Interviewer: What is the target, and where does the binder sit?

Designer: It is an odorant-binding protein from the parasitoid wasp Aphidius gifuensis. The site is a largely hydrophobic surface of strands, bordered by a helical stretch and by loops carrying charged residues. Every structure and binding outcome here is a computer prediction, not a measurement.

Interviewer: The target sequence is: MVIAICPATNETVDVNLKELSGGWYVTAATPVTGQVGKCLYFEIEKSENNEFIMNFTSTSYRNNQRIWWDVRGFQNGKILMAKWRLSTSAKPIGPFQHQVVAINHDEYIAIIVCATDTKHITKGQVALILSRQKILPPTILINLKTIMAKYVDRNDILDIDNTCDGITI

The starting design, a helical minibinder of 80 residues, is: SSIERGKELYKKLTESNKEIVEDIREALEKSEEFKFSEKRVEEILAEVVELIYNLTKDTGKLTLQGYFDVFMLTMDLMHN

Predicted complex (target, then binder):
Amino acid sequence: MVIAICPATNETVDVNLKELSGGWYVTAATPVTGQVGKCLYFEIEKSENNEFIMNFTSTSYRNNQRIWWDVRGFQNGKILMAKWRLSTSAKPIGPFQHQVVAINHDEYIAIIVCATDTKHITKGQVALILSRQKILPPTILINLKTIMAKYVDRNDILDIDNTCDGITI
Amino acid sequence: SSIERGKELYKKLTESNKEIVEDIREALEKSEEFKFSEKRVEEILAEVVELIYNLTKDTGKLTLQGYFDVFMLTMDLMHN
């Protein structure tokens, strides 16, 4: 059994929300049970007072339709605190700590999402690897997975299909 | 039926996990985007409950990854 831990402060990279803005494909992530979508995409928008919005979309394998939801948060030092919602009317979950462990703002970002124990959730981590392009070069992807293996099981970081044929971003 | 299976598994959930299911039910029932029928709500919830049960049968709680699994399944079913 692997004991997952949150990144330490010295393992967390300072980020600038302005530089994070724009579009990002999800190139790899720790899994959901049964892959439920492809062409996973975040649009990040910086707003006032160190706040941000991440508009998430993906294409459903069930019917090839785009699905969407949002993530909203704020930057607190090195850490992005964000809540996730099923829809604008749904009760949000979080906030969760989003910690960047590797970045090249023109190319990739590696994020560990961390939670402490709550009434509803056992503490744990989720890994996300984002890319400006649909496909991240394999050498870079391998290196990012190696970095993130400190926090999650490397074998759980699965590649995501971003062929996006016929999909308008 | 899948709805009957879902109802049986729901009874086995902890109160904390039932709260998660009821929050999802509320989101489905109040969705202006989709206006689900009562039957469709129960069909979606049956799948969600089964996933929560399978993810929590050993520990009683979702991990963060498990919660995002539930979240992603729910979103996919809502658009189906």

Each candidate is made from the best design so far, the reference, and compared with it. What happens with the binder mutations p.Glu19Asn, p.Met72Ser and p.Asn80Gln?

Designer: They are expected to reduce affinity. In the binder's second helix, Asn19 loses glutamate's salt bridge to target Lys119 and hydrogen bond to His120. In the fourth helix, Met72 rests against target Val32, Val36, Phe56 and Trp69, while the small serine reaches only Val36. Terminal Gln80 just grazes target Arg62. Any of these losses could matter.

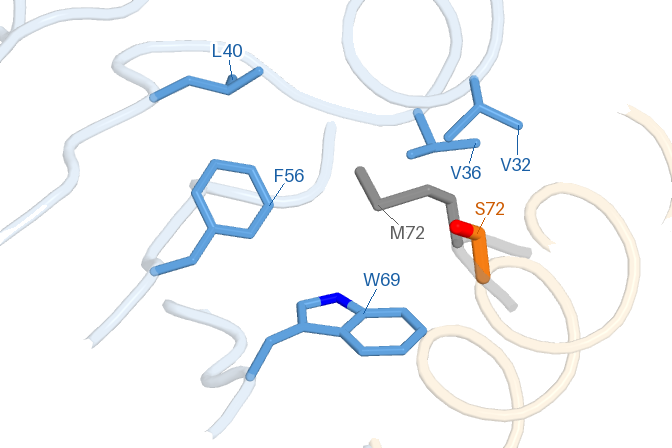
Binder p.Met72Ser near target Val32, Val36, Phe56 and Trp69, with the old side chain gray, the new one orange and target residues blue. Only one of the repeated predictions is pictured each time, with dashes for its possible hydrogen bonds; the text goes by what most predictions agree on, which may be fewer bonds.

Interviewer: What about p.Glu19Asn with p.Met75Glu and p.Asp76Leu?

Designer: This candidate is also expected to reduce affinity, so the starting design remains the reference. Besides the losses at position 19, Leu76 gives up aspartate's salt bridge to target Arg62 and hydrogen bond to Ser60. Its fourth-helix neighbor Glu75 gains contacts with target Ile67 and Ser87 but leaves Trp69.

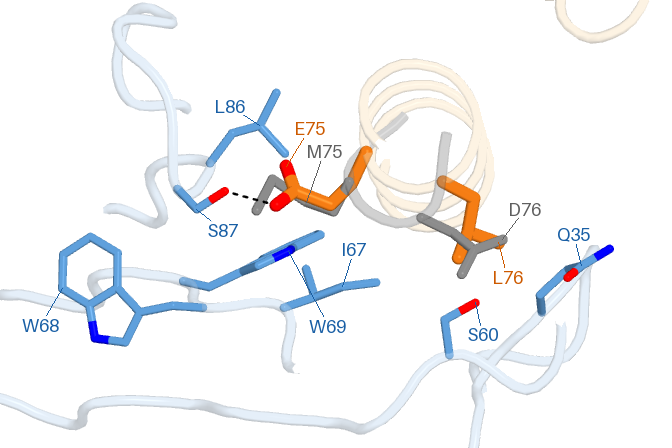
Binder p.Met75Glu and p.Asp76Leu near target Gln35, Ser60, Ile67, Trp69, Leu86 and Ser87.

Interviewer: And p.Met75Lys alone?

Designer: That is expected to enhance affinity, and it enters the reference. Lysine keeps methionine's contacts with target Trp69 and Leu86, adds Ile67, and hydrogen-bonds to the backbone of Trp68 and Leu86. Its carbon chain probably stands in for methionine while its amine satisfies backbone carbonyls.

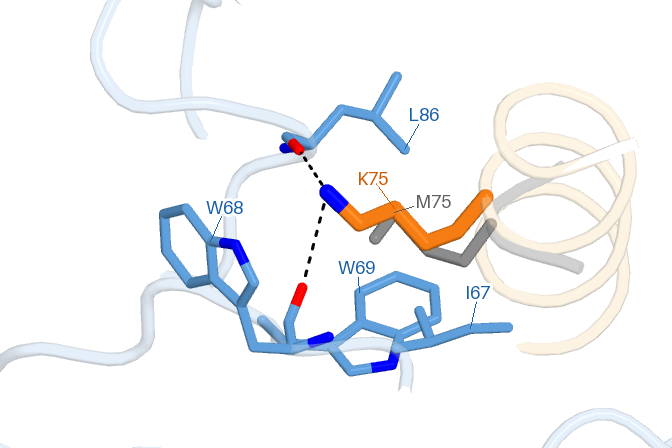
Binder p.Met75Lys among target Ile67, Trp68, Trp69 and Leu86.

Interviewer: How do p.Met72Phe and p.Asp76Pro fare?

Designer: The pair is expected to enhance affinity, and both carry forward. In the reference, binder Met72 touches target Phe56 and Trp69; phenylalanine adds Val36 and Trp84, plausibly filling this aromatic hollow better. Binder Pro76 trades the bonds to target Ser60 and Arg62 for contact with Ile67. Neither mutation can take the credit alone.

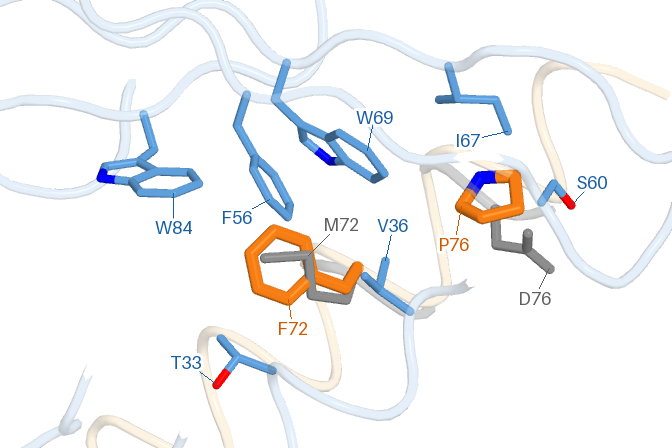
Binder p.Met72Phe and p.Asp76Pro with target Val36, Phe56, Ser60, Ile67, Trp69 and Trp84.

Interviewer: What comes of p.Tyr67Met and p.Asp69Asn, in the same helix?

Designer: They too are expected to enhance affinity, giving a new reference. Binder Met67 meets target Ile93 and Ile121 just as tyrosine does, and binder Asn69 loosens the contact with target Val32. The contacts don't explain the gain.

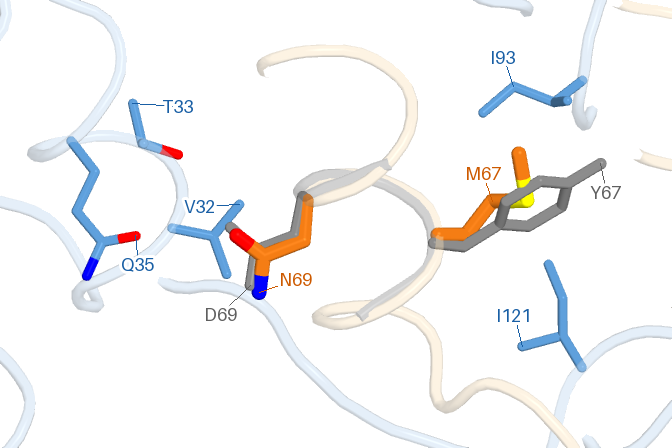
Binder p.Tyr67Met and p.Asp69Asn with target Val32, Gln35, Ile93 and Ile121.

Interviewer: And p.Leu64Glu, p.Phe68Ile and p.Leu73Ile?

Designer: These are expected to reduce affinity sharply. Binder Leu64 lies in a hydrophobic patch including target Phe96, Val113 and Val126; glutamate finds backbone hydrogen bonds but loses both valines. Binder Phe68 presses against that patch and target Trp84, whereas isoleucine hardly reaches the surface. Position 73 stays marginal. Burying a charge and removing a ring are both likely costs.

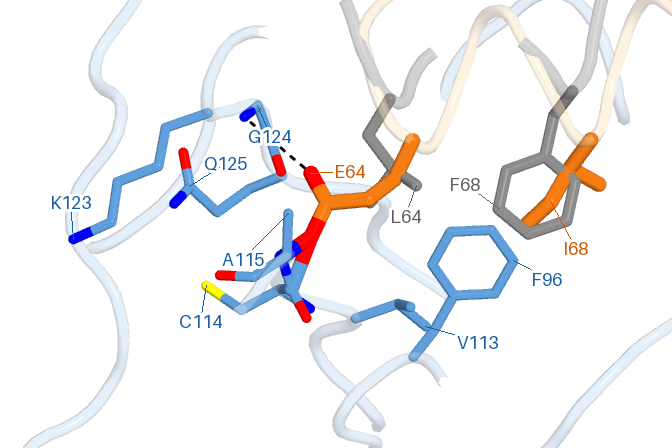
Binder p.Leu64Glu and p.Phe68Ile near target Phe96, Val113, Ala115 and Gly124.

Interviewer: What about p.Thr63Ser with p.Pro76Phe?

Designer: That combination is expected to reduce affinity. Binder position 63, in a loop, only skims target Ile121 and Thr122 either way. Binder Phe76 leans on target Ser60 and Arg62 instead of Ile67, and binder Phe71 loses a backbone hydrogen bond with target Trp69. The helix may be seated differently.

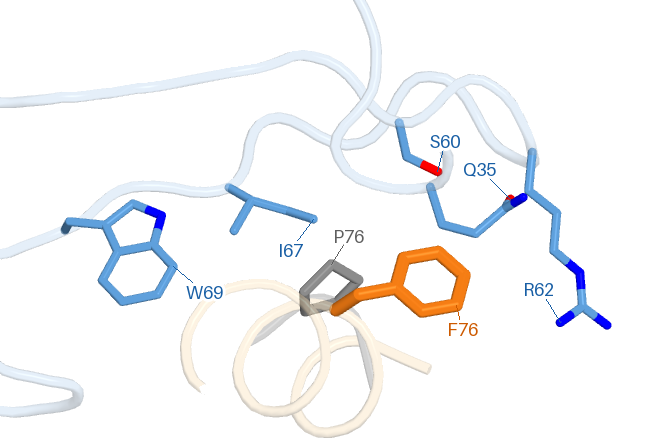
Binder p.Pro76Phe near target Ser60, Arg62, Ile67 and Trp69.

Interviewer: How about p.Met67Phe and p.Leu73Tyr?

Designer: A large reduction in affinity is expected. Yet binder Phe67 keeps target Ile93 and Ile121 and adds Phe96, while binder Tyr73 newly reaches target Gln35. Binder Phe71 again loses its backbone hydrogen bond, but the contacts don't clearly account for so large a drop.

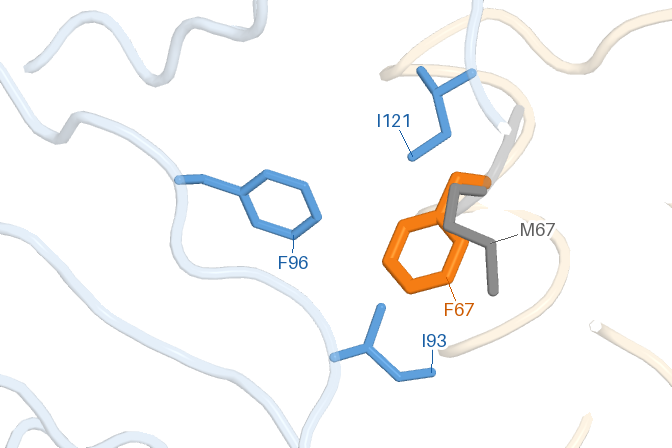
Binder p.Met67Phe beside target Ile93, Phe96 and Ile121.

Interviewer: What do p.Met67Arg, p.Asn69Asp and p.Phe71Met do?

Designer: Together they are expected to enhance affinity, and this candidate becomes the reference. Binder Arg67 still lies against target Ile93 and Ile121, presumably through its carbon chain, and the restored Asp69 only brushes target Val32. Binder Met71 keeps the backbone hydrogen bond and its contacts with target Trp84, Arg85 and Ile93, while exchanging Leu86 for Trp69. A flexible chain may fit better between the tryptophans, though its effect isn't isolated.

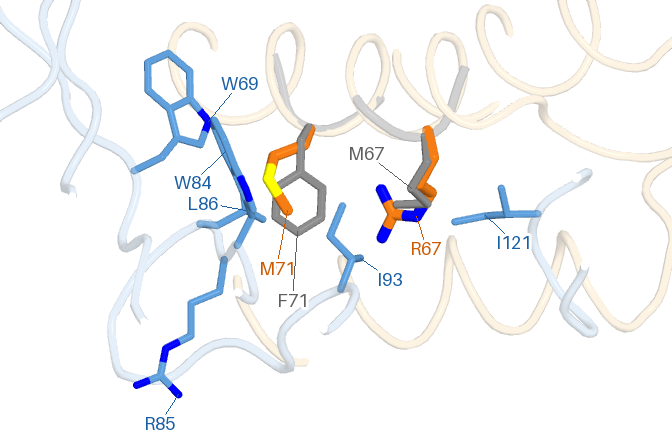
Binder p.Phe71Met and p.Met67Arg with target Trp69, Trp84, Arg85, Leu86, Ile93 and Ile121.

Interviewer: And p.Glu19Trp, p.Thr63Leu and p.Gln65Glu?

Designer: They are expected to reduce affinity greatly. In the reference, binder Glu19 bonds to target Lys119 and His120, binder Gln65 touches target Val126, and binder Thr63 is peripheral. The candidate cannot be placed reliably on the target, so there are no new contacts to interpret.

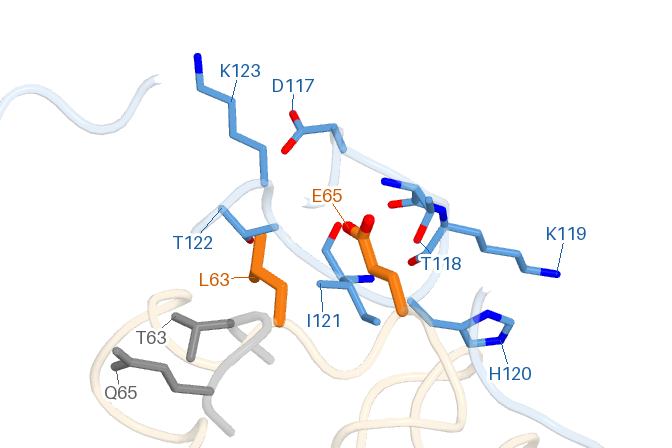
Binder p.Gln65Glu and p.Thr63Leu, laid onto the reference's pose, beside target residues Asp117 through Lys123.

Interviewer: What happens with p.Lys61Arg and p.Phe72Tyr?

Designer: The expected effect is reduced affinity. In the binder's loop, Arg61 gains a salt bridge to target Asp117 but stops resting on Lys119, His120 and Ile121. Binder Tyr72 picks up target Pro31 while losing Val32 and Trp84. Its hydroxyl may suit that nonpolar hollow poorly, although either mutation could be responsible.

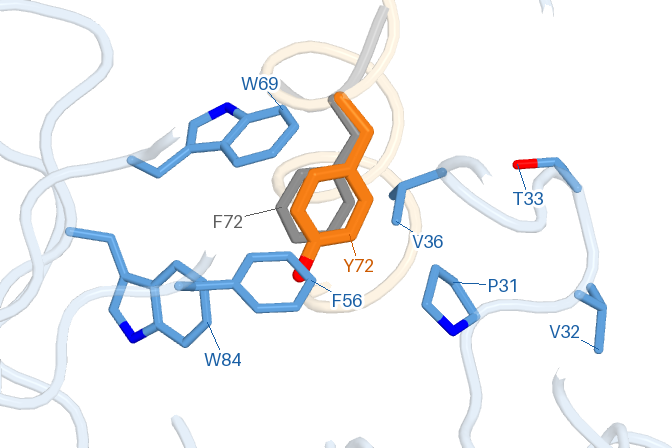
Binder p.Phe72Tyr among target Pro31, Val32, Val36, Phe56, Trp69 and Trp84.

Interviewer: And p.Leu77Met by itself?

Designer: It is expected to leave affinity about the same, so the reference keeps leucine. Binder Leu77, late in the fourth helix, lies against target Arg62, which methionine only grazes. That contact seems to contribute little.

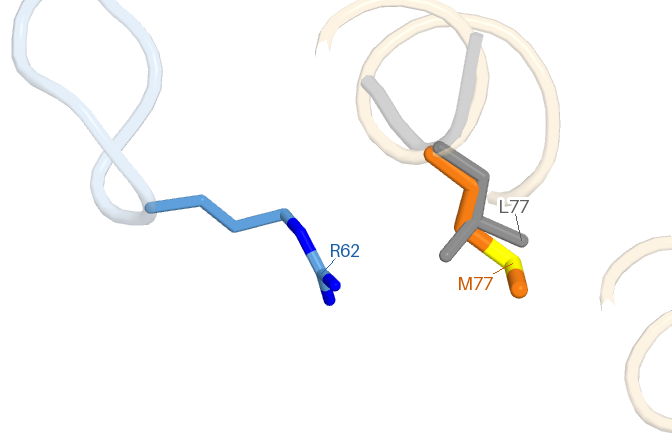
Binder p.Leu77Met beside target Arg62.

Interviewer: What about p.Arg67Met, p.Lys75Met and p.Leu77Asn?

Designer: This set is expected to reduce affinity substantially. Binder Met75 retains the packing against target Ile67, Trp69 and Leu86 but cannot supply lysine's hydrogen bonds, which fits the earlier single mutation there. Binder Met67 loses target Ile93, and binder Asn77 swaps target Arg62 for hydrogen bonds with Asn63 and Arg66. These changes may share the blame.

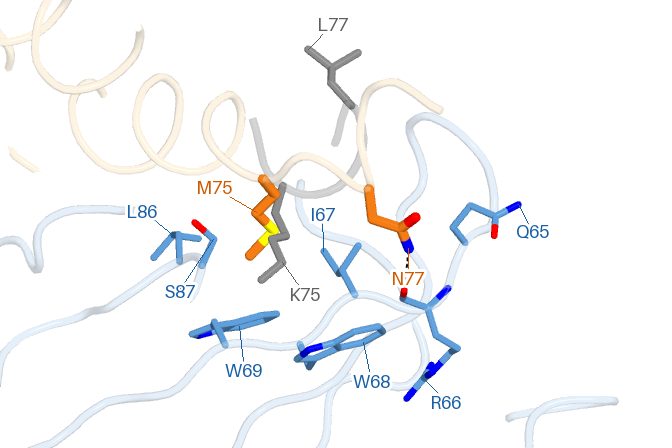
Binder p.Lys75Met and p.Leu77Asn near target Arg66, Ile67, Trp68, Trp69 and Leu86.

Interviewer: How do p.Lys30Gln, p.Lys75Thr and p.Pro76Phe compare with the reference?

Designer: They are expected to reduce affinity. Binder position 30, in the second helix, stays at the fringe near target Ser89. Binder Thr75 hydrogen-bonds to target Trp69 but seems too short for lysine's backbone partners, Trp68 and Leu86. Binder Phe76 leaves target Ile67 for Gln35 and Arg62, and binder Met71 loses its backbone hydrogen bond.

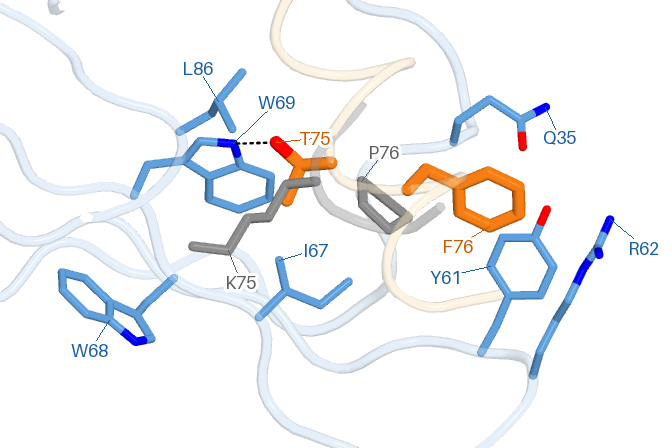
Binder p.Lys75Thr and p.Pro76Phe with target Gln35, Arg62, Ile67, Trp68, Trp69 and Leu86.

Interviewer: And p.Glu19Tyr, p.Thr74Met and p.Lys75Ile?

Designer: A steep reduction in affinity is expected. Binder Tyr19 touches target His120 but lacks glutamate's salt bridge and hydrogen bond. Binder Ile75 keeps lysine's packing partners without its hydrogen bonds, and position 74 meets target Leu86 either way. Packing alone apparently cannot replace those polar links.

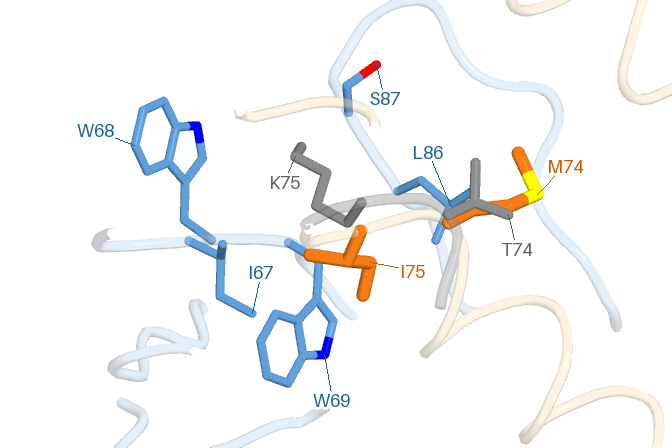
Binder p.Lys75Ile and p.Thr74Met near target Ile67, Trp68, Trp69 and Leu86.

Interviewer: What does p.Leu64Val do?

Designer: It is expected to reduce affinity. Valine still touches target Ala115, Ile121 and Gly124, but loses Phe96, Val113, Gln125 and Val126. As the only mutation here, it suggests that this position needs reach as well as hydrophobicity.

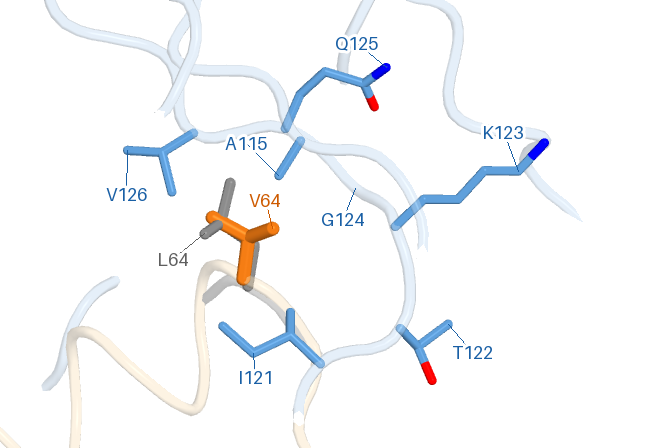
Binder p.Leu64Val near target Ala115, Ile121, Gly124, Gln125 and Val126.

Interviewer: And p.Glu19Ile with p.Leu77Thr?

Designer: The two are expected to reduce affinity, so the reference stands. Binder Ile19 loses the salt bridge to target Lys119 and scarcely meets His120, while binder Thr77 replaces packing against target Arg62 with a hydrogen bond. Losing the glutamate is a plausible cause, though it is never replaced alone.

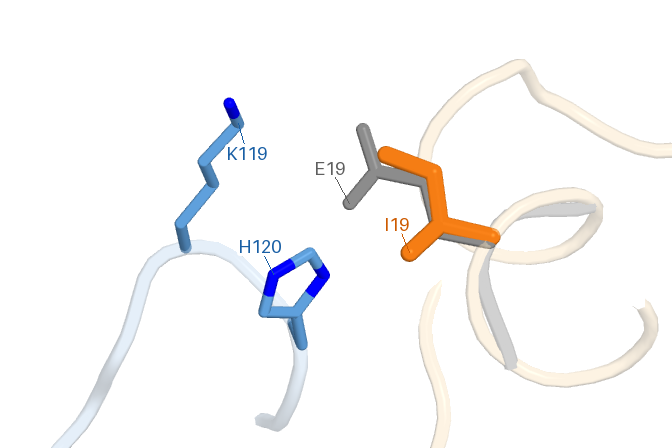
Binder p.Glu19Ile beside target Lys119 and His120.

Interviewer: Which design is best overall?

Designer: The current reference, carrying p.Tyr67Arg, p.Phe71Met, p.Met72Phe, p.Met75Lys and p.Asp76Pro. Together these are expected to enhance affinity greatly over the start, and the interface is predicted with confidence. Its sequence is: SSIERGKELYKKLTESNKEIVEDIREALEKSEEFKFSEKRVEEILAEVVELIYNLTKDTGKLTLQGRFDVMFLTKPLMHN

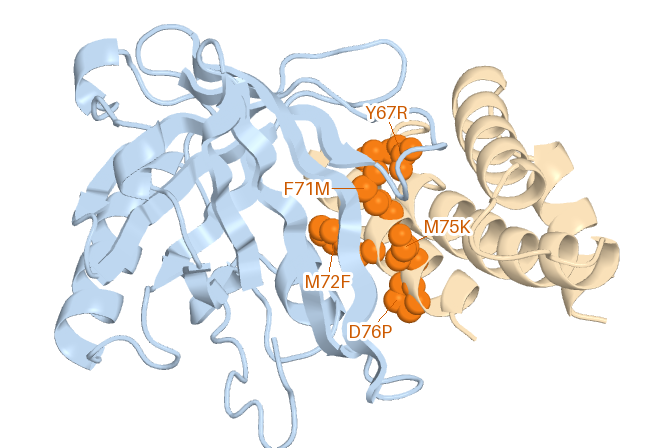
The whole final complex, with the target pale blue, the binder pale orange and side chains that differ from the start as orange spheres.

Interviewer: So what does this target want from a binder?

Designer: The predictions favor a hydrophobic face on the binder's fourth helix. Leu64 and Phe68 cover target Phe96, Val113 and Val126, while binder Met71 and Phe72 meet target Trp69 and Trp84. Binder Lys75 combines packing with hydrogen bonds to the target's backbone. At the rim, binder Glu19, Asp23 and Glu47 pair with target Lys119, Lys91 and Arg62, respectively, though the latter two pairs are untested.

Among binder residues, the evidence is cleanest for Leu64 and Lys75; Arg67, Met71, Phe72 and Pro76 are supported only in combinations. The predictions argue against shortening Leu64 or replacing Lys75. With less certainty about each individual cause, they also disfavor a charge at 64, a smaller residue at 68, a hydroxyl at 72, phenylalanine at 67 or 76, and losing the acid at 19.